# Mutating an antibody Fv against a Kyrpidia XRE-family transcriptional regulator

Target sequence: MTGLTRLEILRRARGWTQTDVSRMIGVSGGLISHIERRVRSSYPKLRRALSELYGVPEESLFDDLGMARLIDAEALRRLAG

Starting Fv, numbered sequentially along each chain: VH: EVQLQESGPSLVKPSQTLSLTCSVTGDSITRNSWNWIRKFPGNKLEYMGYILILGSTSYNPSLESRISITRDTSKNQYYLQLNSVTTEDTATYFCARENLEYGPLYWGQGTTLTVSS VL: QAVVTQESALTTSPGETVTLTCRSSTGAVTTGNQANWVQEKPDHLFTGLIGGTSYRVPGVPARFSGSLIGDKAALTITGAQTEDEAIYFCALDYSNTWVFGGGTKLTVL

Computed backbone of the complex, before any changes:
């Protein structure tokens, strides 16, 4: 498995831990980890809360199945390059 | 331990606006989802809507033209306003904390509101 | 427009295992519906028992469990007690809107 989720990138850019995010929205820290690592899909209201927290549209963070989107590895390599 | 307490009038006349307050202790209303739910005579429960962590709201479509949920984070309170009530709005009204992982599992004691001329 | 359907009434005896079910009109109940079970006792005392299909609220007795059985959500009470006599509502989440069932009146004789 390669690449990072857009959720993880946004969280790290703000200097937040997974525990910080879980505390801000009122869920378990394990849930944030599982969603960011694509171990499970997200619920609709959780997606709305994360969209609100990060200030970006839900569809930028999650696919149609509620799974966290990966950063485009090809685009990331071009930026690093 | 979260506690939720509803307050407001017990009687409202048709066409008036119902206004209720939920006072929350033991948790901050800036976390989780904060719900209004009502129970009609005859054991029918209706989810009315919620206010979310940064203040955005969503409402049951059947109520969308008449409902408003707001909050005051400095008082740790959130509010229900339901316009143009009819006798069909007679119910017991509950506030509830919805955990975004598990659902609305912590309810207030409820307040009974009668709409009658 | 989803309709959530529960048994209207069930009777059990102390020590028996009883299962309440929760059916969705839209198809099979999945974990995405985050099935909730709440208990109502007089006067309008609502206690959350189970959420997210199978998560037991802290402090709720271990005899209460939640699951999916076939196409339905289920609340199982293993070793029912007389104090479990109550009305039990299930709720299913449909895209940010919860829909409640009509409630099951459980009698423990």
């Amino acid at each position: 498995m390669t690449g990072l989720t857009r959720l993880e990138i946004l969280r790290r850019a703000r200097g937040w831990t997974q525990t910080d995010v879980s505390r801000m929205i009122g869920v378990s820290g394990g849930l944030i980890s599982h969603i960011e690592r694509r171990v499970r899909s997200s619920y609709p209201k959780l997606r709305r809360a994360l969209s609100e927290l990060y200030g970006v549209p839900e569809e930028s963070l999650f696919d149609d199945l509620g799974m966290a989107r990966l950063i485009d590895a090809e685009a990331l390599r071009r930026l690093a390059g | 331990e979260v506690q939720l307490q509803e307050s407001g009038p017990s009687l409202v006349k048709p066409s008036q606006t119902l206004s209720l307050t939920c006072s929350v202790t033991g948790d901050s209303i800036t976390r989780n989802s904060w719900n209004w739910i009502r129970k009609f005579p005859g054991n029918k429960l209706e989810y009315m809507g919620y206010i979310l962590i940064l203040g955005s709201t969503s409402y049951n479509p059947s109520l969308e033209s008449r409902i408003s949920i707001t909050r005051d984070t400095s008082k740790n309170q959130y509010y229900l306003q339901l316009n143009s009530v009819t006798t069909e709005d007679t119910a017991t009204y509950f506030c509830a904390r919805e955990n975004l992982e598990y659902g609305p599992l912590y309810w207030g004691q409820g307040t009974t509101l009668t709409v009658s001329s | 427009q989803a309709v959530v359907t529960q048994e209207s009434a069930l009777t059990t005896s102390p020590g028996e295992t009883v299962t309440l079910t929760c059916r969705s009109s839209t198809g099979a109940v999945t974990t995405g519906n985050q099935a909730n079970w709440v208990q109502e006792k007089p006067d309008h005392l609502f206690t959350g028992l189970i959420g997210g299909t199978s998560y037991r609220v802290p402090g709720v007795p271990a005899r209460f469990s939640g699951s999916l059985i076939g196409d339905k959500a289920a609340l199982t009470i293993t070793g029912a007690q007389t104090e479990d006599e109550a009305i039990y509502f299930c709720a299913l989440d449909y895209s940010n809107t919860w829909v409640f069932g009509g409630g099951t009146k459980l009698t423990v004789l």

All structures and binding outcomes here are predictions from modelling, not measurements.

## Heavy-chain I53L and E101H

Q: What do I53L in CDR-H2 and E101H in CDR-H3 do?

A: Predicted affinity falls sharply. Leucine still meets target I25 and A49 but loses E52 and L53, while histidine gives up glutamate's hydrogen bonds to target S28. Either loss could be responsible.

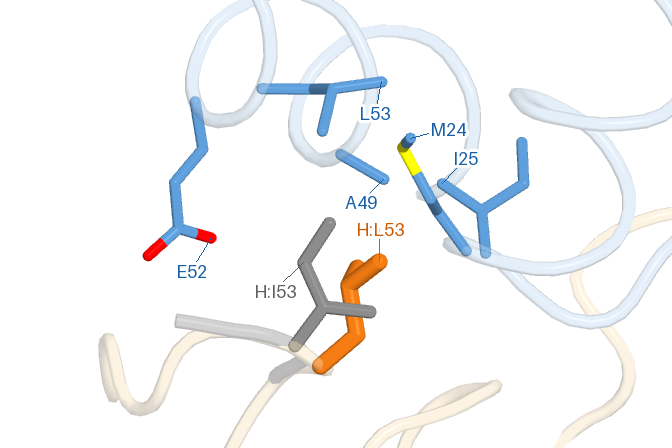
Heavy-chain I53L near target I25, A49, E52 and L53, with the old side chain gray, the new orange and the target blue. The close-ups each come from a single predicted structure, whose polar contacts are dashed; some don't hold up in repeat predictions, and the text doesn't count them.

## Heavy-chain L54T, light-chain G32D

Q: How do L54T in CDR-H2 and G32D in CDR-L1 fare?

A: The calculation strongly disfavors them. Originally, leucine rests against target E52 and hydrogen-bonds to it through the backbone, while glycine grazes target Y43. The variant's placement is too uncertain to interpret.

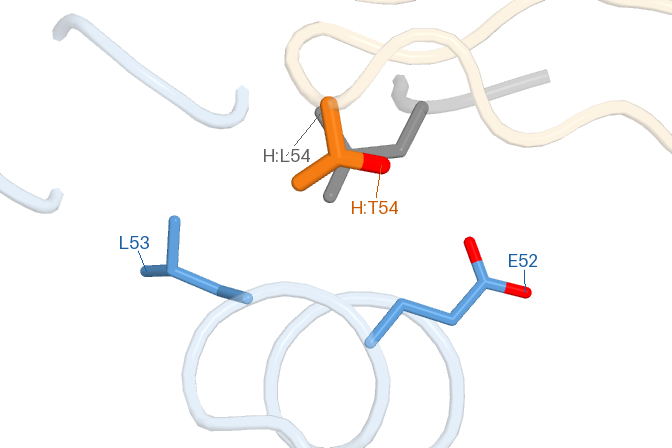
Heavy-chain L54T near target E52 and L53.

## Heavy-chain R31Q and S58Y

Q: What follows from R31Q in CDR-H1 with S58Y in CDR-H2?

A: The variant is predicted to bind worse. Glutamine trades arginine's packing against target M24 for a hydrogen bond to the target R23 backbone, possibly a poor exchange. Tyrosine, like serine, only skims target R48.

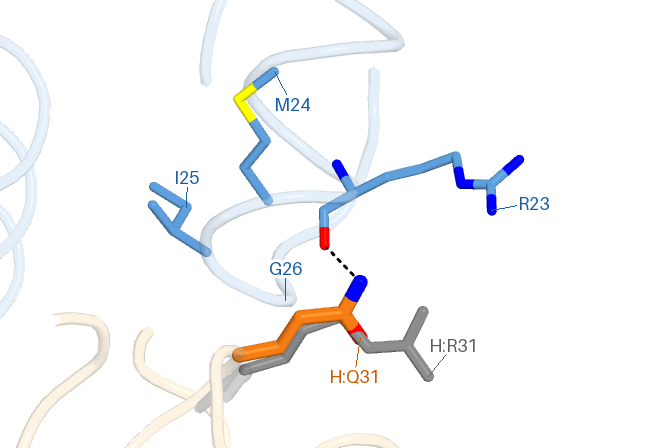
Heavy-chain R31Q near target R23, M24, I25 and G26.

## Heavy-chain L105D, light-chain T31F

Q: Do L105D in CDR-H3 and T31F in CDR-L1 help or hurt?

A: They are expected to help, and this variant becomes the baseline. Neither new residue holds a steady target contact, and threonine's faint touch on target Y43 disappears. However, heavy-chain L100 gains packing with target L46, and light-chain Y55 with target R40, suggesting an indirect adjustment of the loops.

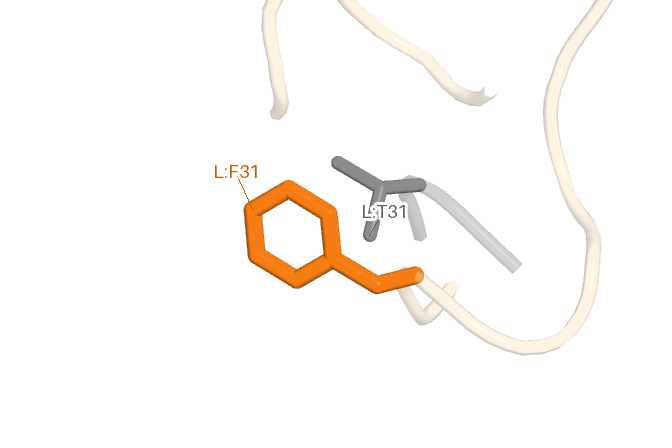
Light-chain T31F, with no target residue close enough to draw.

## Heavy-chain Y50G, light-chain D93E

Q: What happens with Y50G in CDR-H2 and D93E in CDR-L3?

A: The modelled interaction gets much weaker. No reliable pose emerges, but glycine removes a ring that lay against target K45, a plausible cost. The replaced aspartate only brushed target P44.

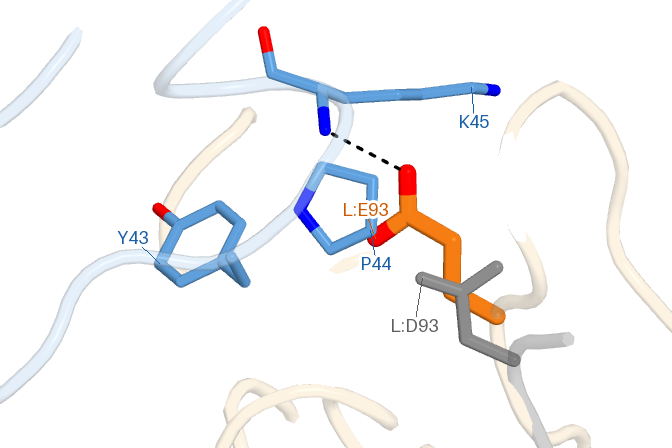
Light-chain D93E near target Y43, P44 and K45.

## Light-chain G32S and N96G

Q: How does G32S in CDR-L1 combine with N96G in CDR-L3?

A: Predicted affinity is about unchanged, so the baseline stays. Position 32 has no lasting target contact either way. Losing asparagine removes packing with target P44 and a hydrogen bond to the target K45 backbone, both apparently dispensable.

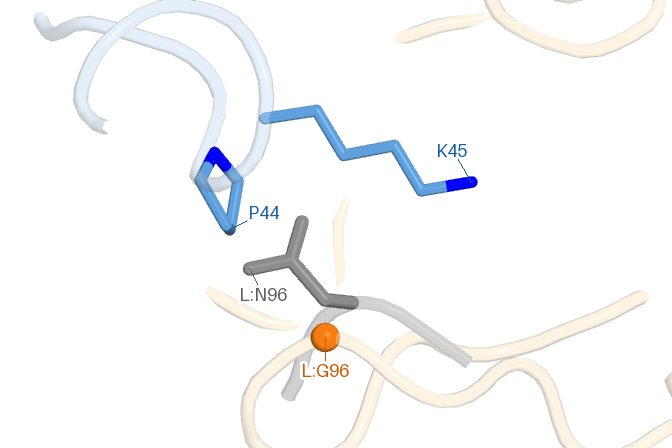
Light-chain N96G near target P44 and K45.

## Heavy-chain L54E, light-chain Y55F

Q: What about L54E in CDR-H2 with Y55F in CDR-L2?

A: This pair is expected to hurt considerably. Position 54 still touches target E52, and position 55 target R40, but heavy-chain L100 loses target I25. Placing glutamate beside the target's glutamate may introduce repulsion.

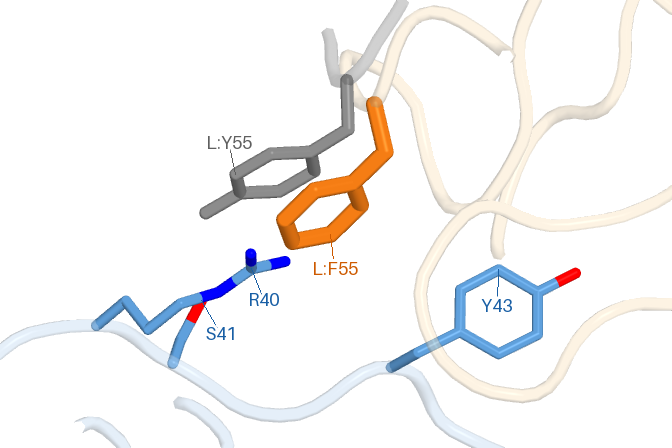
Light-chain Y55F near target R40, S41 and Y43, with the old binder overlaid on the new pose.

## Light-chain Y55N and N96G

Q: What results from Y55N in CDR-L2 together with N96G?

A: The calculation shows no clear preference over the baseline. Packing fades to a graze between position 55 and target R40, and between position 96 and target P44; the bond to target K45 also goes. Neither original side chain seems essential.

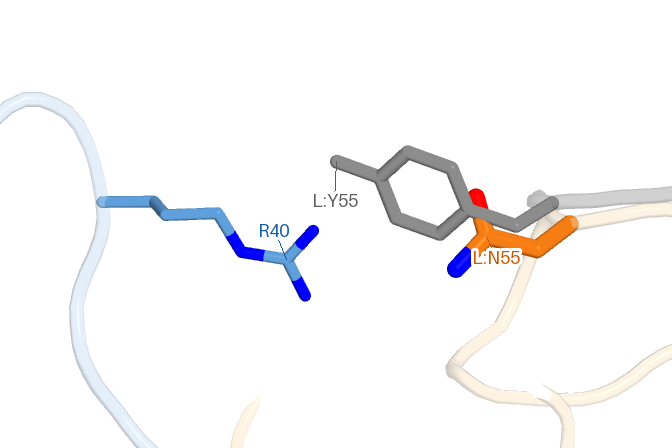
Light-chain Y55N near target R40.

## Heavy-chain L52Y and N99H

Q: How do L52Y in CDR-H2 and N99H in CDR-H3 perform?

A: Binding is predicted to be far worse. In the baseline, leucine nestles against target K45, R48 and A49, and asparagine hydrogen-bonds to the target G26 backbone. Larger rings may fit poorly, though the variant has no dependable pose to confirm this.

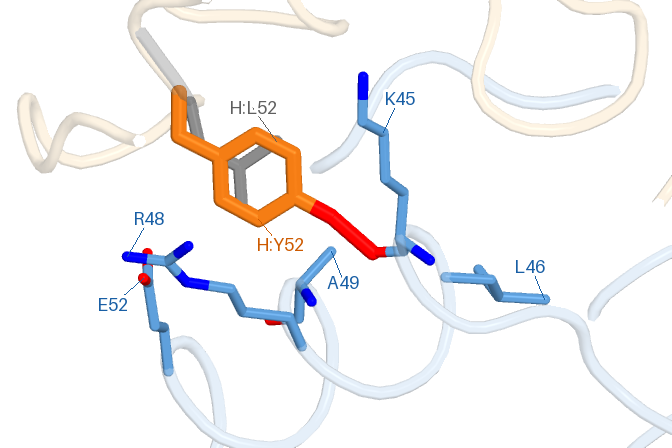
Heavy-chain L52Y near target K45, R48, A49 and E52.

## Heavy-chain S33V, light-chain Y55S

Q: Where do S33V in CDR-H1 and Y55S in CDR-L2 lead?

A: Predicted affinity falls. Valine, like serine, hardly reaches target K45, but offers no hydroxyl near that charge. Position 55 releases target R40, and heavy-chain S56 loses its hydrogen bond to target R48. Since Y55N was tolerated, losing the ring alone seems an insufficient explanation.

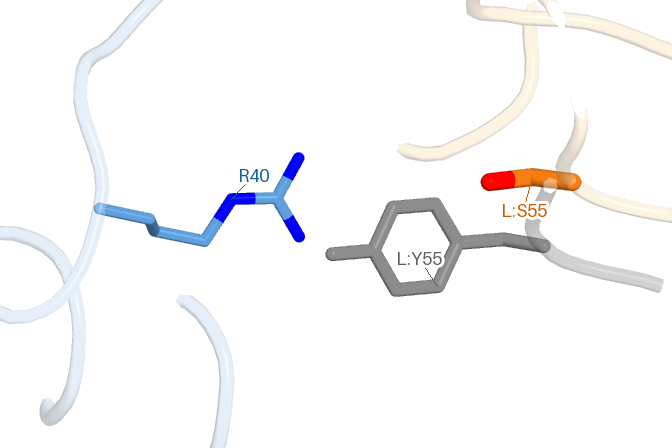
Light-chain Y55S near target R40.

## Heavy-chain L52F, light-chain D93E

Q: What does L52F do when paired with D93E?

A: The variant is strongly disfavored by the calculation. Phenylalanine keeps leucine's partners and adds target E52, while glutamate sits more firmly against target P44. These added contacts do not explain the decline; strain from the extra bulk is one possibility.

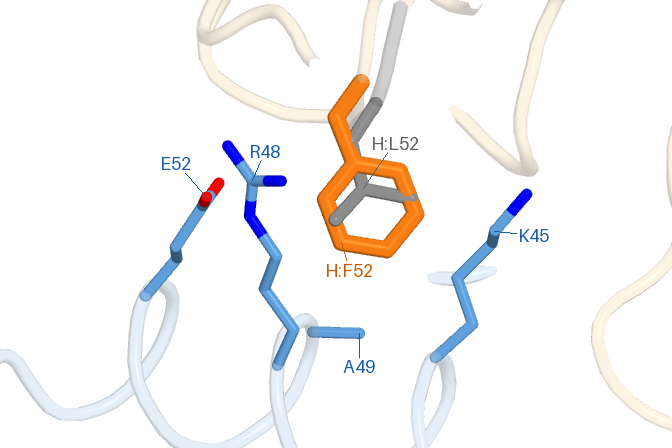
Heavy-chain L52F near target K45, R48, A49 and E52.

## Heavy-chain S33I and N35Q

Q: What is the effect of S33I and N35Q, both in CDR-H1?

A: The modelled interaction weakens greatly. Isoleucine now presses against target K45, while position 35 remains marginal. Heavy-chain L100 gains target A49, but hydrogen bonds vanish from heavy-chain Y47 to target K45 and from heavy-chain S56 to target R48. Added bulk may disturb the lysine's polar surroundings.

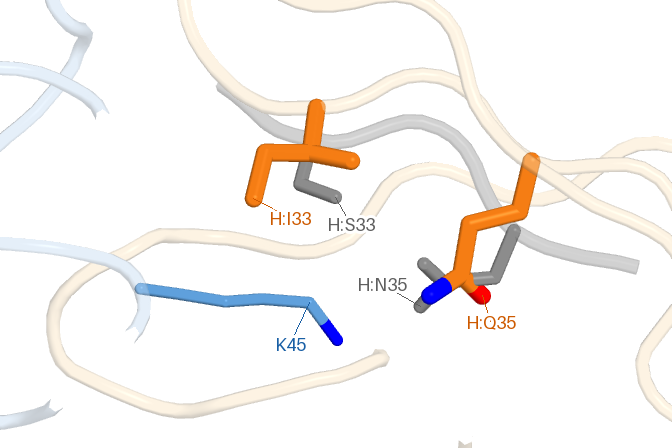
Heavy-chain S33I and N35Q near target K45.

## Heavy-chain I53V and L100W

Q: How do I53V in CDR-H2 and L100W in CDR-H3 compare with the baseline?

A: They are predicted to bind much worse. The shorter valine keeps target I25 but loses A49 and L53. Tryptophan gains target V27 while losing I25 and a backbone hydrogen bond to Y43. Heavy-chain N32, S56 and N99 also lose hydrogen bonds, to target I25, R48 and G26 respectively, suggesting a disturbed fit.

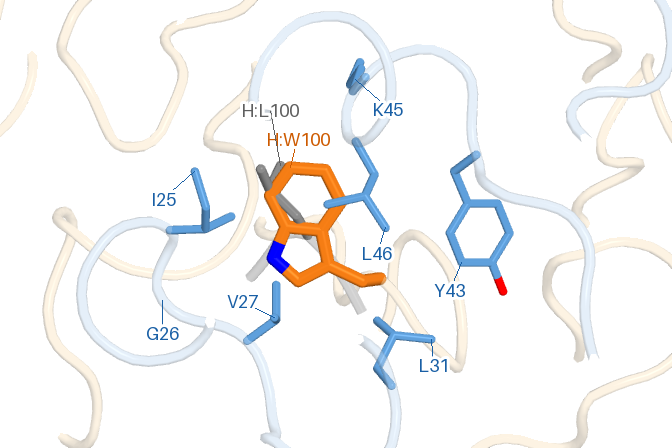
Heavy-chain L100W near target I25, V27, Y43, K45 and L46.

## Heavy-chain L54V and S56R

Q: What comes of making L54V and S56R within CDR-H2?

A: Predicted affinity drops steeply. Valine still touches target E52. Arginine replaces serine's hydrogen bonds to target R48 and E52 with packing against E52, bringing its positive charge near R48. Light-chain N36 gains a bond to target Y43, but heavy-chain L100 loses target I25. Repulsion in this pose or the shortened position 54 could contribute.

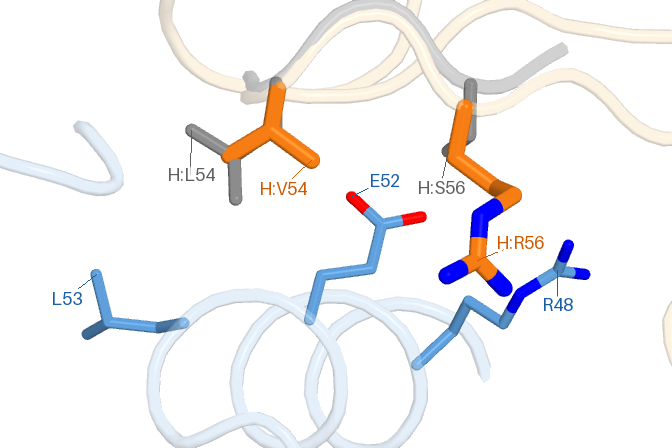
Heavy-chain S56R and L54V near target R48, E52 and L53.

## Heavy-chain L52Y and L100I

Q: How does L52Y fare alongside L100I?

A: The pair is expected to hurt badly, and its pose is unresolved. Baseline L100 fits against target I25, K45 and L46, where different branching might matter. Every aromatic tried at heavy-chain 52 also accompanies a large decline, though never as a lone mutation.

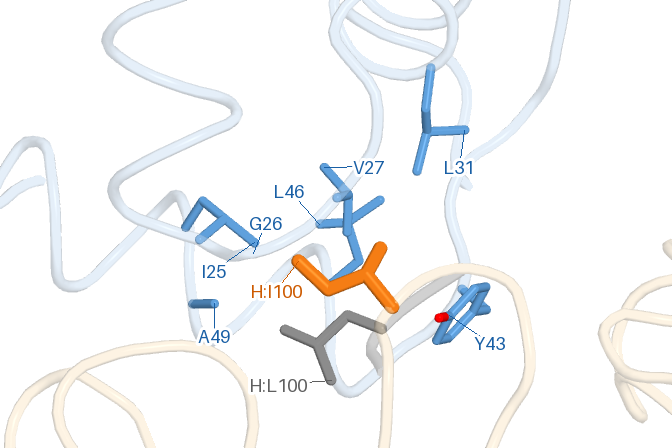
Heavy-chain L100I near target I25, Y43, L46 and A49, with the variant overlaid on the earlier pose.

## Heavy-chain R31K and L52G

Q: What changes with R31K in CDR-H1 and L52G in CDR-H2?

A: The modelled interaction gets weaker. Lysine leaves target M24 for I25, G26 and a hydrogen bond to the R23 backbone. Glycine abandons leucine's packing on the target helix, perhaps loosening the interface: heavy-chain S56, N99 and L100 also lose contacts.

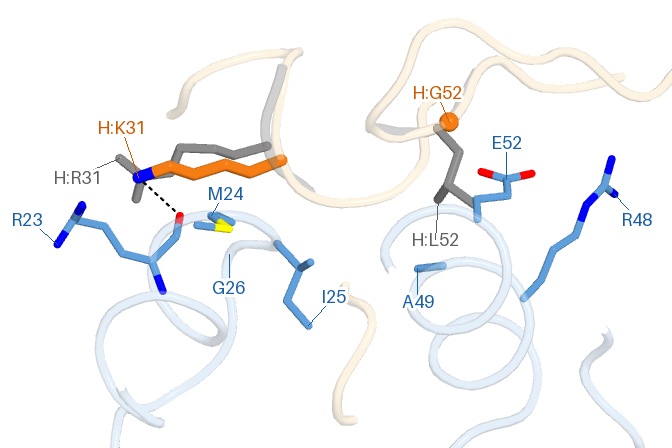
Heavy-chain R31K and L52G near target R23, M24, I25, R48 and A49.

## Light-chain Q34A and Y55N

Q: What does Q34A in CDR-L1 do together with Y55N?

A: Predicted binding stays about level. Alanine preserves contact with target Y43, suggesting glutamine's amide is unnecessary, and asparagine only skims target R40. Heavy-chain G55 gains a backbone hydrogen bond to target E52, while heavy-chain L100 loses target I25.

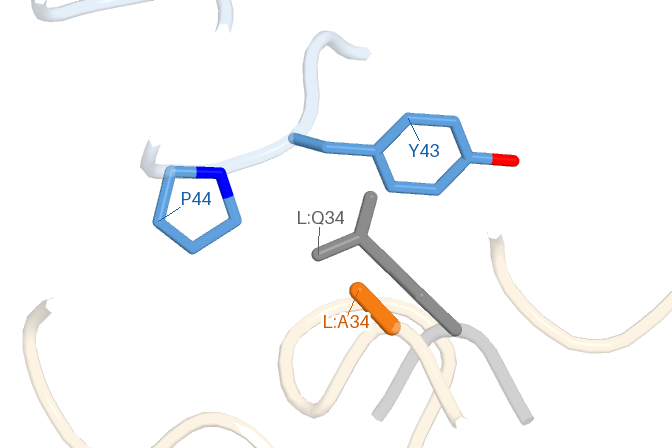
Light-chain Q34A near target Y43 and P44.

## Heavy-chain S56R, light-chain Q34G

Q: How does S56R fare alongside Q34G in CDR-L1?

A: The calculation favors this variant, which becomes the baseline. Arginine gives up serine's bond to target R48 but lies against target E52 and hydrogen-bonds to it through the backbone. Glycine retains only light contact around target Y43 and P44.

Heavy-chain L52 and I53 gain contacts with target E52, and heavy-chain S33 with target K45, although heavy-chain T57 loses its bond to target R48. The contrast with L54V plus S56R suggests that arginine's effect depends on context; neither mutation earns sole credit.

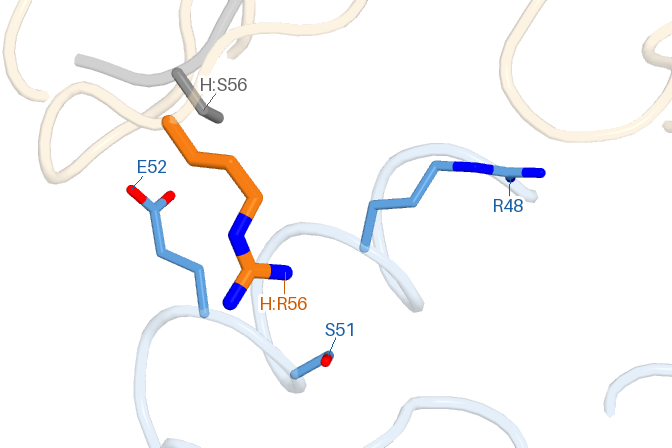
Heavy-chain S56R near target R48, S51 and E52.

## What this target wants from a binder

The best design carries heavy-chain L105D and S56R with light-chain T31F and Q34G. It has a confidently modelled interface and is predicted to bind far better than the start.

Final Fv: VH: EVQLQESGPSLVKPSQTLSLTCSVTGDSITRNSWNWIRKFPGNKLEYMGYILILGRTSYNPSLESRISITRDTSKNQYYLQLNSVTTEDTATYFCARENLEYGPDYWGQGTTLTVSS VL: QAVVTQESALTTSPGETVTLTCRSSTGAVTFGNGANWVQEKPDHLFTGLIGGTSYRVPGVPARFSGSLIGDKAALTITGAQTEDEAIYFCALDYSNTWVFGGGTKLTVL

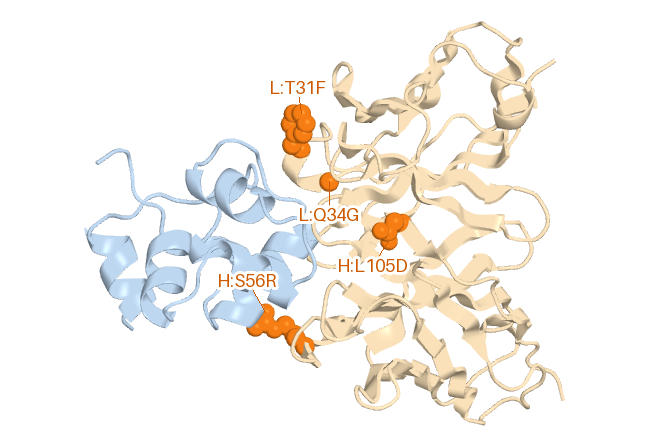
The final complex, with the target pale blue, the binder pale orange and mutated side chains as orange spheres.

Because mutations came in pairs, individual preferences are inferences. The predictions favor medium-sized aliphatic residues at heavy-chain L52, I53 and L100, covering target I25, L46, A49 and L53. They also favor keeping heavy-chain L54 within the CDR-H2 stretch whose backbone hydrogen-bonds to target E52.

Around target K45, the favored model combines the heavy-chain Y50 ring, hydroxyls from heavy-chain S33 and Y47, and a salt bridge from heavy-chain E98. Acidic heavy-chain E101 and light-chain D93 pair with target R40 and R48 respectively, while heavy-chain N32 and N99 bond to the target backbone at I25 and G26.

Light-chain 34, 55 and 96 appear more forgiving, each accepting a smaller residue. The predictions argue against aromatics or glycine at heavy-chain 52, bulkier nonpolar groups at heavy-chain 33, and reshaping heavy-chain 53, 54 or 100.